The target is a polyketide cyclase from Actinomycetospora, and the sequence shown may be only one domain of it.

Target sequence: MKESISIAAPVSTVVGVVSDLENPDRWANEAKAAEVQAHDADGRPSSIKVTLGAVGFRTTATYEVAYTDSSVTLTCSGDGGRLIRSSVITYEAAESGEGTELTMTSTMEVTVPVPEWGLERAMTRSARKNLESVRKDAEGAGGS

The binder is a nanobody, and this is the starting design, the first incumbent: EVQLVESGGGLVQAGGSLRLSCVASGIDVSEDIIAWYRQPPGNERDWVATIFRSVLKYADSVKGRFTVSRDNAKNTLYLQMNSLEPEDTATYYCWDFDTFIWGQGTLVTVSS

This is the structural model for those sequences.
């Protein structure tokens, strides 16, 4: 899936908000917890374990994180528990007028049979929530 | 807040039937992808069935014996389990894909 949102804040502010990956609202608003496992040379999270599910019946997934000046990419390719076979999440920020166009792209393979259009719909709904959360924080943090 | 509550589990003889319920709040069972899973004692959690709108999918081990249905007015899913076998003994969970929320589960024990 691919979703975009217009944000009234500079690209650097938007990337900064997205890069705060300990906040699950950024990229995994369904998560109960997000725990940084490692940091890159610049001190930014480079590996994150998220906890999904109810008390006592949780699934964990580990995402590796890569950054550019305008993007954040999270990849899960083997440690997605019994649910996620693979997942790639990318945020790309681009200047758009006086603000930013933030695009979220996501692919996911799961271990259970789900209709492709149903999985796409669920991912789209989740992405809209993530993008709205980033917009809210970036526009608030931008010193309006 | 999203919450799923399973009920209807219990002890049943092999060949018997049970109907499980999953009562949802904070989501719309007619709009979300919802699945039934089960965890046999000492084993991993296994997929049983998925419902999304009018699409139903079943694990091969339960096809023809288990049926998922929905009551939208009660925001509730059901799992009708017929011709139960000892291998069906497990804690049964419902799960919402859209929110990753699990219920607390309901225990089904099938005696031989």
């Amino acid at each position: 899936m691919k979703e975009s949102i217009s944000i009234a804040a500079p690209v650097s502010t938007v990337v900064g908000v997205v890069s705060d990956l300990e906040n699950p609202d950024r990229w995994a608003n369904e998560a109960k917890a997000a725990e940084v496992q490692a940091h890159d040379a610049d001190g930014r999270p480079s590996s994150i374990k998220v906890t999904l599910g109810a008390v006592g019946f949780r699934t964990t997934a580990t995402y590796e994180v890569a950054y550019t000046d305008s993007s954040v990419t999270l990849t899960c390719s083997g440690d997605g528990g019994r649910l996620i076979r693979s997942s790639v999440i990318t945020y790309e920020a681009a200047e758009s007028g006086e603000g930013t166009e933030l695009t979220m792209t996501s692919t996911m393979e799961v271990t259970v049979p789900v209709p492709e259009w149903g999985l796409e719909r669920a991912m789209t709904r989740s992405a809209r929530k993530n993008l709205e959360s980033v917009r809210k924080d970036a526009e608030g943090a931008g010193g309006s | 807040e999203v919450q799923l509550v399973e009920s209807g589990g219990g002890l049943v003889q092999a060949g018997g039937s049970l109907r499980l319920s999953c009562v949802a709040s904070g989501i719309d069972v007619s709009e979300d992808i919802i699945a039934w899973y089960r965890q046999p004692p000492g084993n991993e959690r296994d997929w049983v069935a998925t419902i999304f709108r009018s699409v139903l999918k079943y694990a091969d081990s339960v096809k023809g014996r288990f049926t998922v249905s929905r009551d939208n007015a009660k925001n509730t899913l059901y799992l009708q389990m017929n011709s139960l076998e000892p291998e069906d003994t497990a804690t049964y969970y419902c799960w919402d894909f859209d929110t990753f929320i699990w219920g607390q589960g309901t225990l089904v024990t099938v005696s031989s």

Residues are numbered sequentially along each chain as shown. Every structure described here, and every effect on binding, comes from a structure prediction model and not from a laboratory test.

The first design made one edit in the binder's CDR3 loop, F to S at position 100. It was a far poorer predicted binder than the starting design, which stayed the incumbent. In the starting design, F100 lay against the target's E30, L52 and L83, and its backbone shared a hydrogen bond with the backbone of G53. With S100 the model no longer gave a placement it could trust, so no new contacts can be read. A likely reason is that serine is too small and too polar to replace a large aromatic ring beside L52 and L83.

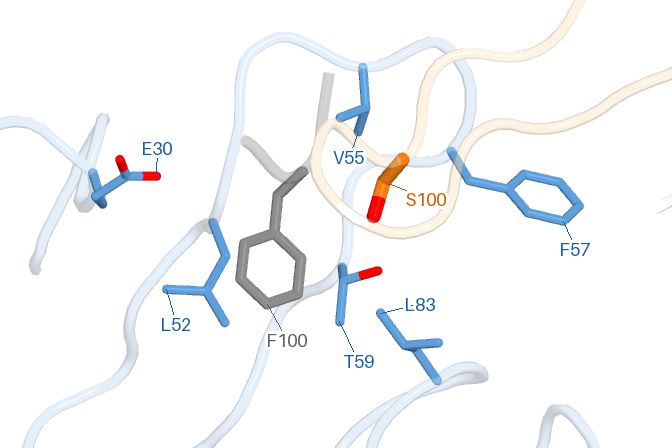
F to S at position 100, with the old side chain in gray, the new one in orange and the target's E30, L52, V55, F57, T59 and L83 in blue. Each close-up shows one of several predicted models, with close polar atoms joined by dashes; the text follows the consensus of the predictions, so the two can differ.

The next design changed R to Y at position 53, in the binder's CDR2 loop. The modelled interface improved plainly, and Y53 was carried forward in a new incumbent. R53 had sat close to the target's R121, placing two positive charges near each other. Y53 instead formed a hydrogen bond to R121 and lay against it. Nearby, the side chain of T50 gained a hydrogen bond to the backbone of the target's P113, and K57 now touched P113 and V114. There were losses too: I33 left G118, Y37 left V112, and D98 kept its salt bridge with R125 but not the one with R121. Removing the like charge probably helped.

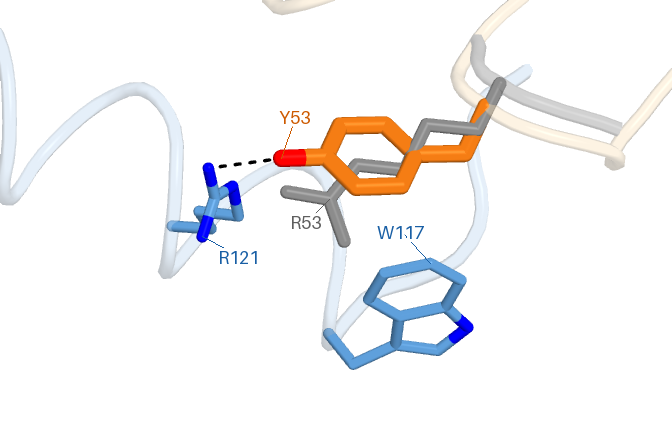
R to Y at position 53, with the target's W117 and R121 drawn.

Position 50, also in CDR2, came next, with an edit from T to N. The calculation strongly disfavored it, and T50 stayed. The contacts give little clue why. N50 still made the hydrogen bond to the backbone of P113 and added a contact with the target's V112. Elsewhere, Y37 regained V112 and F100 regained E30, while K57 lost V114. That list looks no poorer than the incumbent's, so the size of the drop remains unexplained.

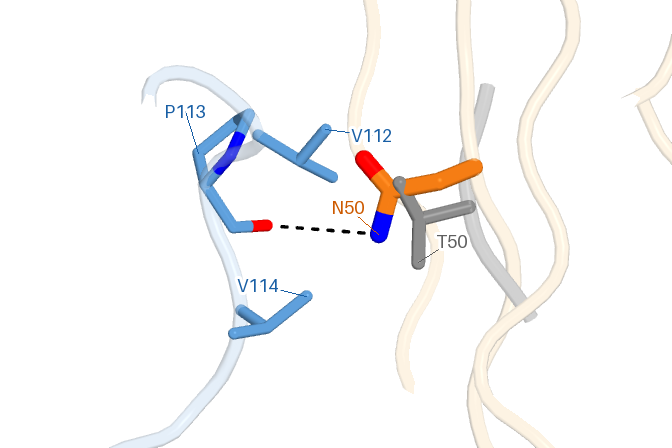
T to N at position 50, with the target's V112, P113 and V114 drawn.

Two edits then arrived together: Y to D at position 53 and T to H at position 99, in CDR3. The pair was much less likely to bind, by the model, and neither was kept. Y53 had bonded to R121 and rested on it, whereas D53 held no steady contact with the target, despite carrying the charge opposite to arginine's. Position 99 was marginal throughout, with T99 just reaching E30 and G53 and H99 just reaching G53. The whole binder also shifted. F100 gained M108, but I33 lost V114, T50 lost its bond to P113 and F52 lost G118. The loss of tyrosine's contacts with R121 may have contributed, but the two edits cannot be separated.

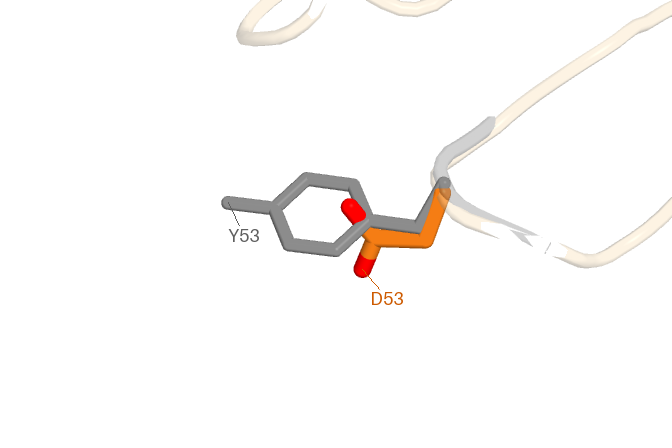
Y to D at position 53, with the old binder laid onto the new pose and no target residue close enough to be drawn.

The following design edited D to N at position 98, in CDR3. It came out about level with the incumbent, which kept its place along with D98. The aspartate had formed a salt bridge with the target's R125. Asparagine, similar in size but uncharged, made only slight contact with E30, A122 and R125. F52 also lost R121, and V55 lost W117. That so little changed overall may be because the binder's D32 also pairs with R125, leaving that arginine with a partner.

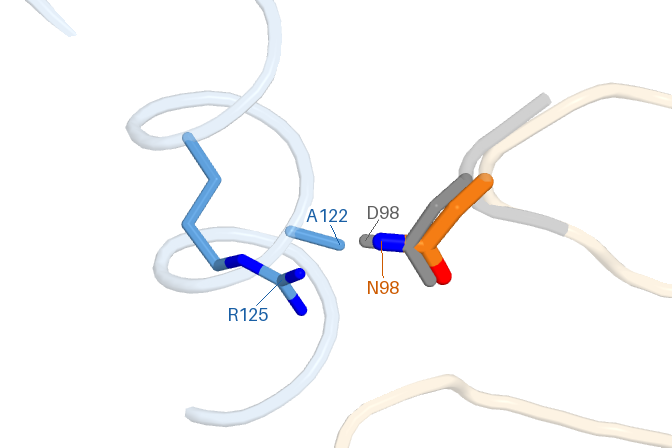
D to N at position 98, with the target's A122 and R125 drawn.

Position 53 was then edited from Y to G. The modelled interface deteriorated badly, and Y53 remained. Glycine has no side chain, so the tyrosine's hydrogen bond to R121 and its contact with that residue had nothing to replace them. The model could not place this binder with any confidence. The simplest inference is that the interface needs a real side chain here.

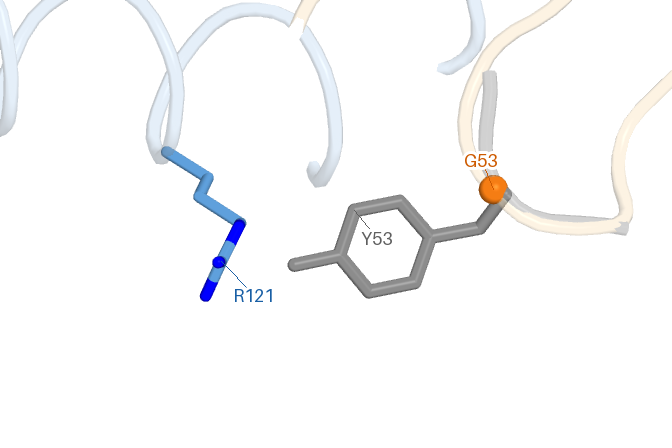
Y to G at position 53, with the variant laid onto the earlier design's pose and the target's R121 drawn.

Another pair followed: Y to W at position 53 and D to Y at position 98. It was a far poorer predicted binder, and the incumbent stood. Y53 had bonded to R121, and D98 had paired with R125; with both replaced, no dependable arrangement emerged. Asparagine at 98 had cost little, so the missing negative charge is unlikely to be the whole story. The larger ring at 53, the added bulk at 98 or the combination could be at fault, and this design does not say which.

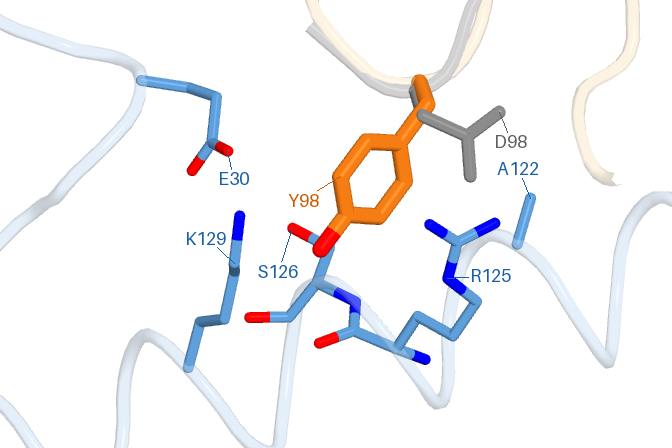
D to Y at position 98, with the target's E30, A122, R125, S126 and K129 drawn.

Next came F to I at position 97, in CDR3. The calculation disfavored it heavily, and F97 stayed. The phenylalanine had been lying against the target's V110, L119 and A122, a wholly hydrophobic patch. Isoleucine is hydrophobic as well, yet the model lost its confident placement. Since greasiness was preserved, the likelier problem is the loss of the ring's size and shape.

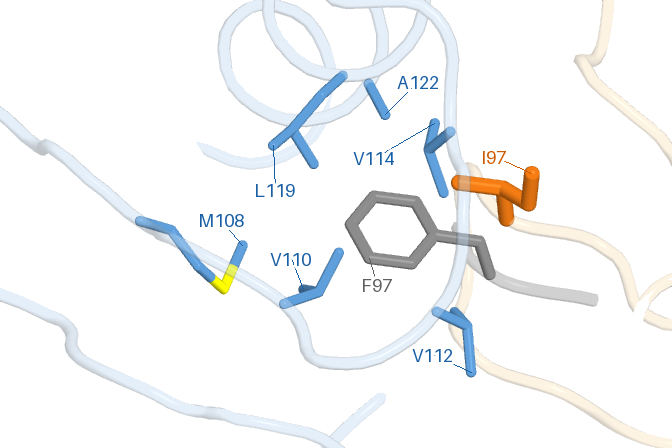
F to I at position 97, with the target's M108, V110, V112, V114, L119 and A122 drawn.

The next design combined Y to R at position 53 with F to L at position 100. It was much less likely to bind, by the model, and both edits were dropped. The first restored the starting residue, giving up tyrosine's contacts and returning a positive charge to the neighborhood of R121. The second replaced a ring that touched L52, L83 and I84 with a smaller side chain. No trustworthy pose resulted. The starting design had carried R53 and still been placed, so arginine alone does not readily account for the collapse, though leucine's share was not isolated.

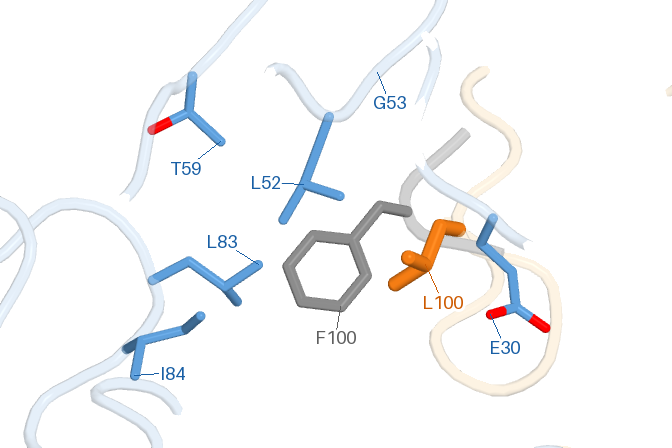
F to L at position 100, with the target's E30, L52, G53, T59, L83 and I84 drawn.

I to M at position 34, in CDR1, was then paired with K to Y at position 57, in CDR2. This was a plainly better predicted binder, and both edits were carried into a new incumbent. Position 34 had no steady contact with the target before or after. At 57, lysine had touched P113 and V114, while tyrosine touched both and P115 as well. F97 also gained V112, though F52 lost R121 and V55 lost W117. An aromatic ring plausibly suits this proline-rich stretch, but the two edits were never tested apart.

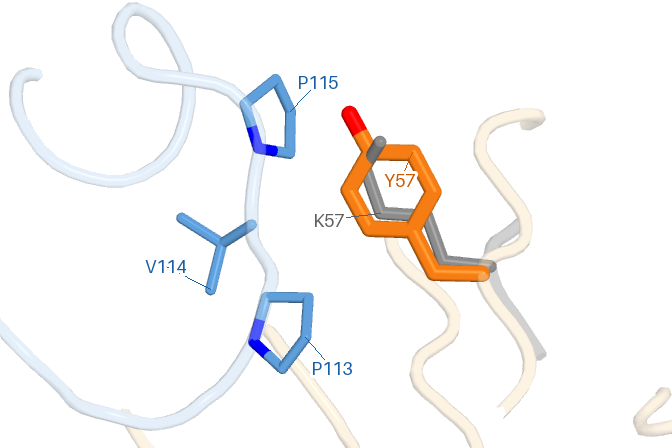
K to Y at position 57, with the target's P113, V114 and P115 drawn.

Position 100 came up again, this time F to G. The modelled interface deteriorated sharply, and F100 was retained. The phenylalanine had been set against L52, L83 and I84, and glycine offers no side chain to cover them. The predicted placement became unreliable. As with serine, the probable cause is the loss of hydrophobic bulk.

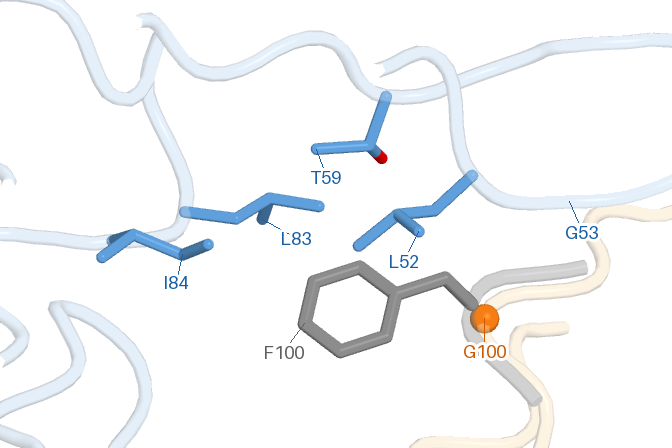
F to G at position 100, with the target's L52, G53, T59, L83 and I84 drawn.

One residue along in CDR3, I became T at position 101. The result was a far poorer predicted binder, so I101 stayed. Isoleucine had touched the target's G53 and A54, and threonine made no steady contact at all. Elsewhere, D98 gained A122 and F100 gained M108, but I33 lost V114. Threonine is shorter and more polar, which probably suits this spot less well.

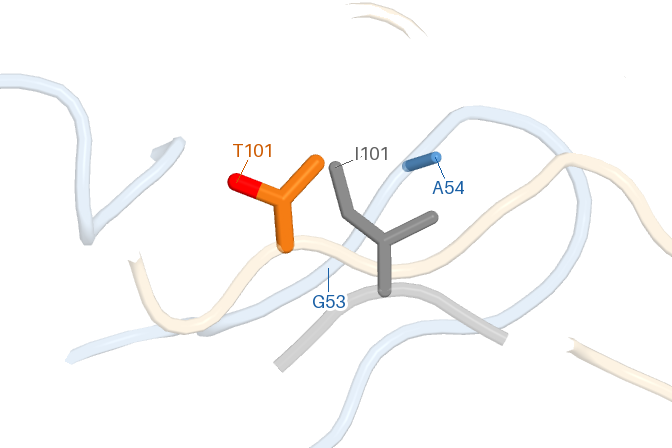
I to T at position 101, with the target's G53 and A54 drawn.

Attention moved back to CDR2 with F to S at position 52. The calculation disfavored this strongly, and F52 remained. The phenylalanine had sat on W117 and G118, at the target's helix, whereas S52 touched only P115. W47 gained V112, but T50 lost its hydrogen bond to P113, and both W95 and F97 lost V112. A small polar side chain likely cannot stand in for an aromatic one beside a tryptophan.

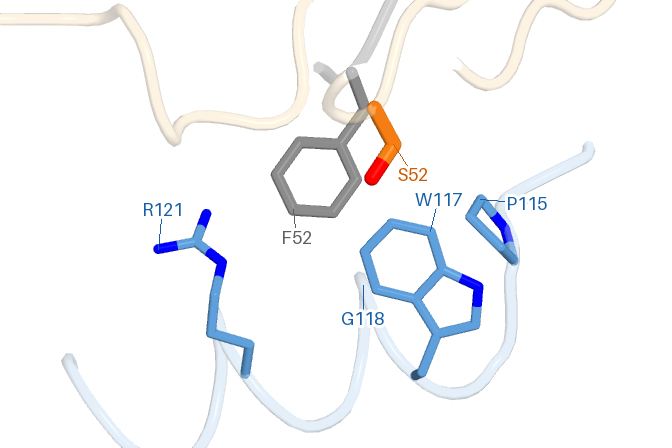
F to S at position 52, with the target's P115, W117, G118 and R121 drawn.

T to S at position 50 and Y to N at position 57 were tried together. The pair was much less likely to bind, by the model, and neither was adopted. T50 had been bonded to the backbone of P113, and Y57 had covered P113, V114 and P115. Afterwards, no contacts could be read with confidence. Serine keeps threonine's hydroxyl, so the loss of tyrosine's ring is the easier suspect, but this design alone cannot settle it.

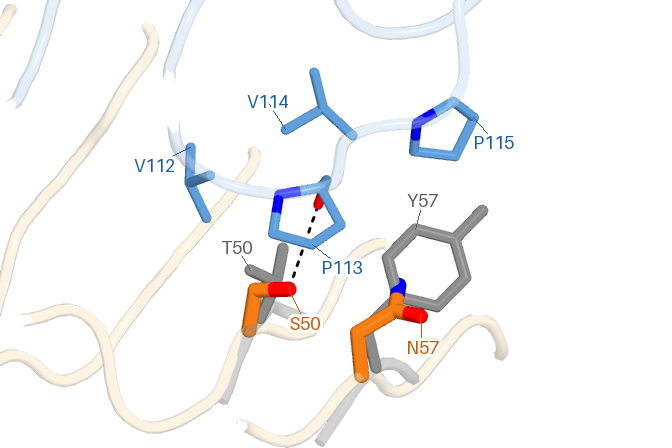
T to S at position 50 and Y to N at position 57, with the target's V112, P113, V114 and P115 drawn.

Position 50 was edited once more, now T to Y. The modelled interface became far worse, and T50 held its place. Threonine's side chain had made its hydrogen bond to the backbone of P113, and tyrosine left the model without a firm pose. Tyrosine also has a hydroxyl, so its much greater size is the more likely obstacle.

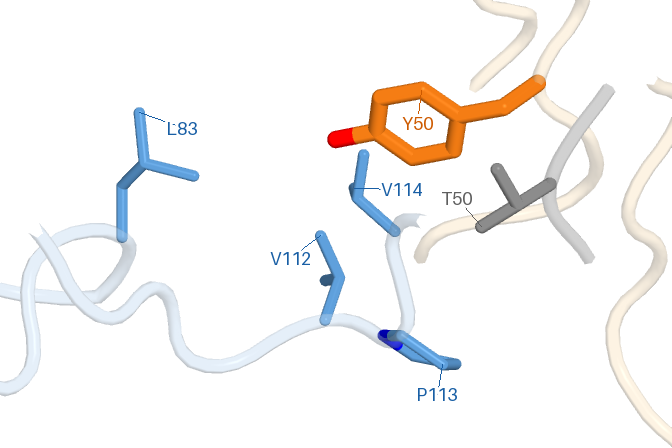
T to Y at position 50, with the target's L83, V112, P113 and V114 drawn.

Y to Q at position 57 was then tested by itself. It proved a far poorer predicted binder, and the incumbent kept Y57. The tyrosine's contacts with P113, V114 and P115 could no longer be relied on, nor could the pose as a whole. Glutamine is polar and has no ring, which probably makes it a weak match for these residues.

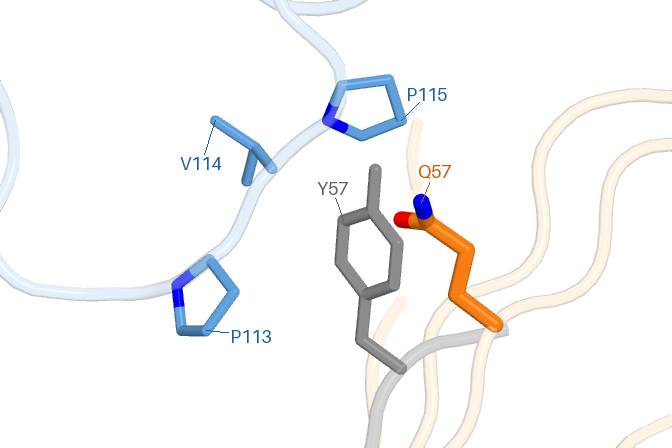
Y to Q at position 57, with the target's P113, V114 and P115 drawn.

The next edit was I to M at position 101. The calculation favored it plainly, and M101 joined Y53, M34 and Y57 in a new incumbent. Methionine touched the same two target residues as isoleucine, G53 and A54. The differences lay around it: the side chain of R45 gained a hydrogen bond to the backbone of G81, and the backbones of W102 and G103 gained hydrogen bonds with those of A54 and G56. Methionine's longer, more flexible side chain may have let the neighboring residues settle closer, though the contacts do not prove it.

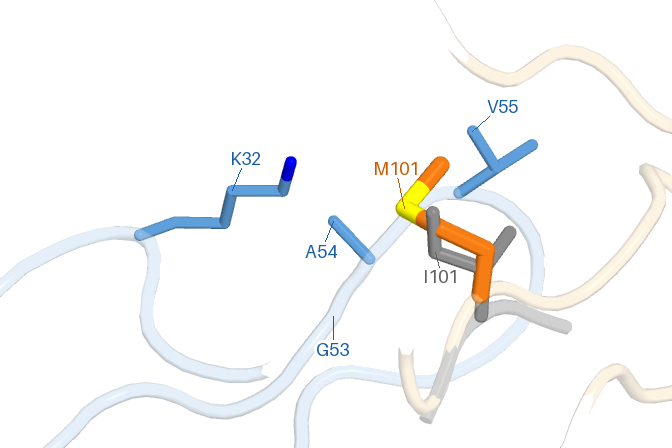
I to M at position 101, with the target's K32, G53, A54 and V55 drawn.

Another double edit put Y in place of I at position 33, in CDR1, and L in place of F at position 100. It was far less likely to bind, by the model, and the incumbent was unchanged. I33 had rested on V114 and G118, and F100 on E30, L52, L83 and I84. The model found no placement to trust for the new pair. Tyrosine's bulk at 33 and leucine's smaller size at 100 are both reasonable suspects, and neither was tested alone.

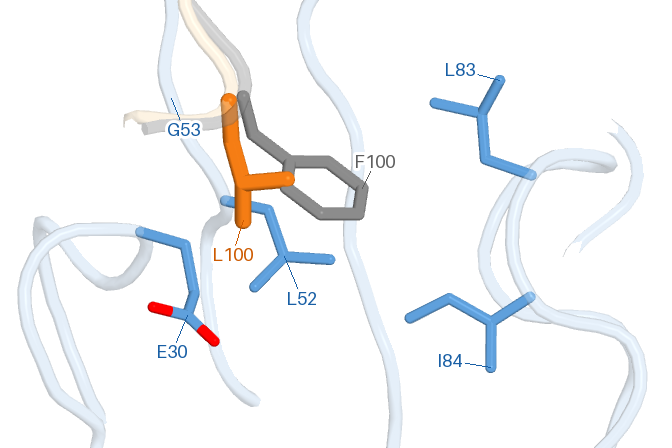
F to L at position 100, with the variant laid onto the earlier design's pose and the target's E30, L52, G53, L83 and I84 drawn.

That left the design carrying R to Y at position 53, I to M at 34, K to Y at 57 and I to M at 101 as the best of the series, by a large predicted margin over the starting design: EVQLVESGGGLVQAGGSLRLSCVASGIDVSEDIMAWYRQPPGNERDWVATIFYSVLYYADSVKGRFTVSRDNAKNTLYLQMNSLEPEDTATYYCWDFDTFMWGQGTLVTVSS

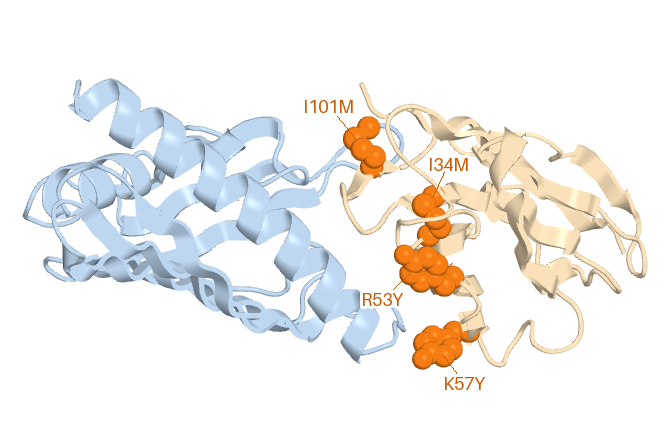
The whole final complex, with the target in pale blue, the binder in pale orange and the side chains that differ from the start shown as orange spheres.

Taken together, the predictions favor a binder that meets this target with well-placed aromatic and hydrophobic side chains. In CDR3, phenylalanine is the choice at 100, against L52, L83 and I84: serine and glycine each failed alone, and leucine appeared only in losing pairs. Phenylalanine is also favored at 97, where even isoleucine fell well short. Position 101 wants a hydrophobic side chain against G53 and A54, with methionine ahead of isoleucine and threonine far behind.

In CDR2, the predictions favor phenylalanine at 52, beside W117 and G118, and tyrosine at 53, where it can bond to R121. Arginine at 53 was plainly poorer in the starting design, and glycine much poorer; aspartate and tryptophan lost only in company with other edits. Threonine is best kept at 50, since asparagine and tyrosine both failed there, the former for no visible reason. At 57, by the P113 to P115 stretch, tyrosine is favored over glutamine. Its advantage over lysine is less certain, because methionine at 34 arrived with it.

Charge calls for a lighter touch. E31 and D32 pair with R121 and R125 in the modelled complex, which makes them sensible to keep, though neither was tested. The acid at 98 looks dispensable, since asparagine did about as well. What the predictions advise against is small or polar replacements at the hydrophobic contacts, a large side chain at 50, and extra positive charge near R121.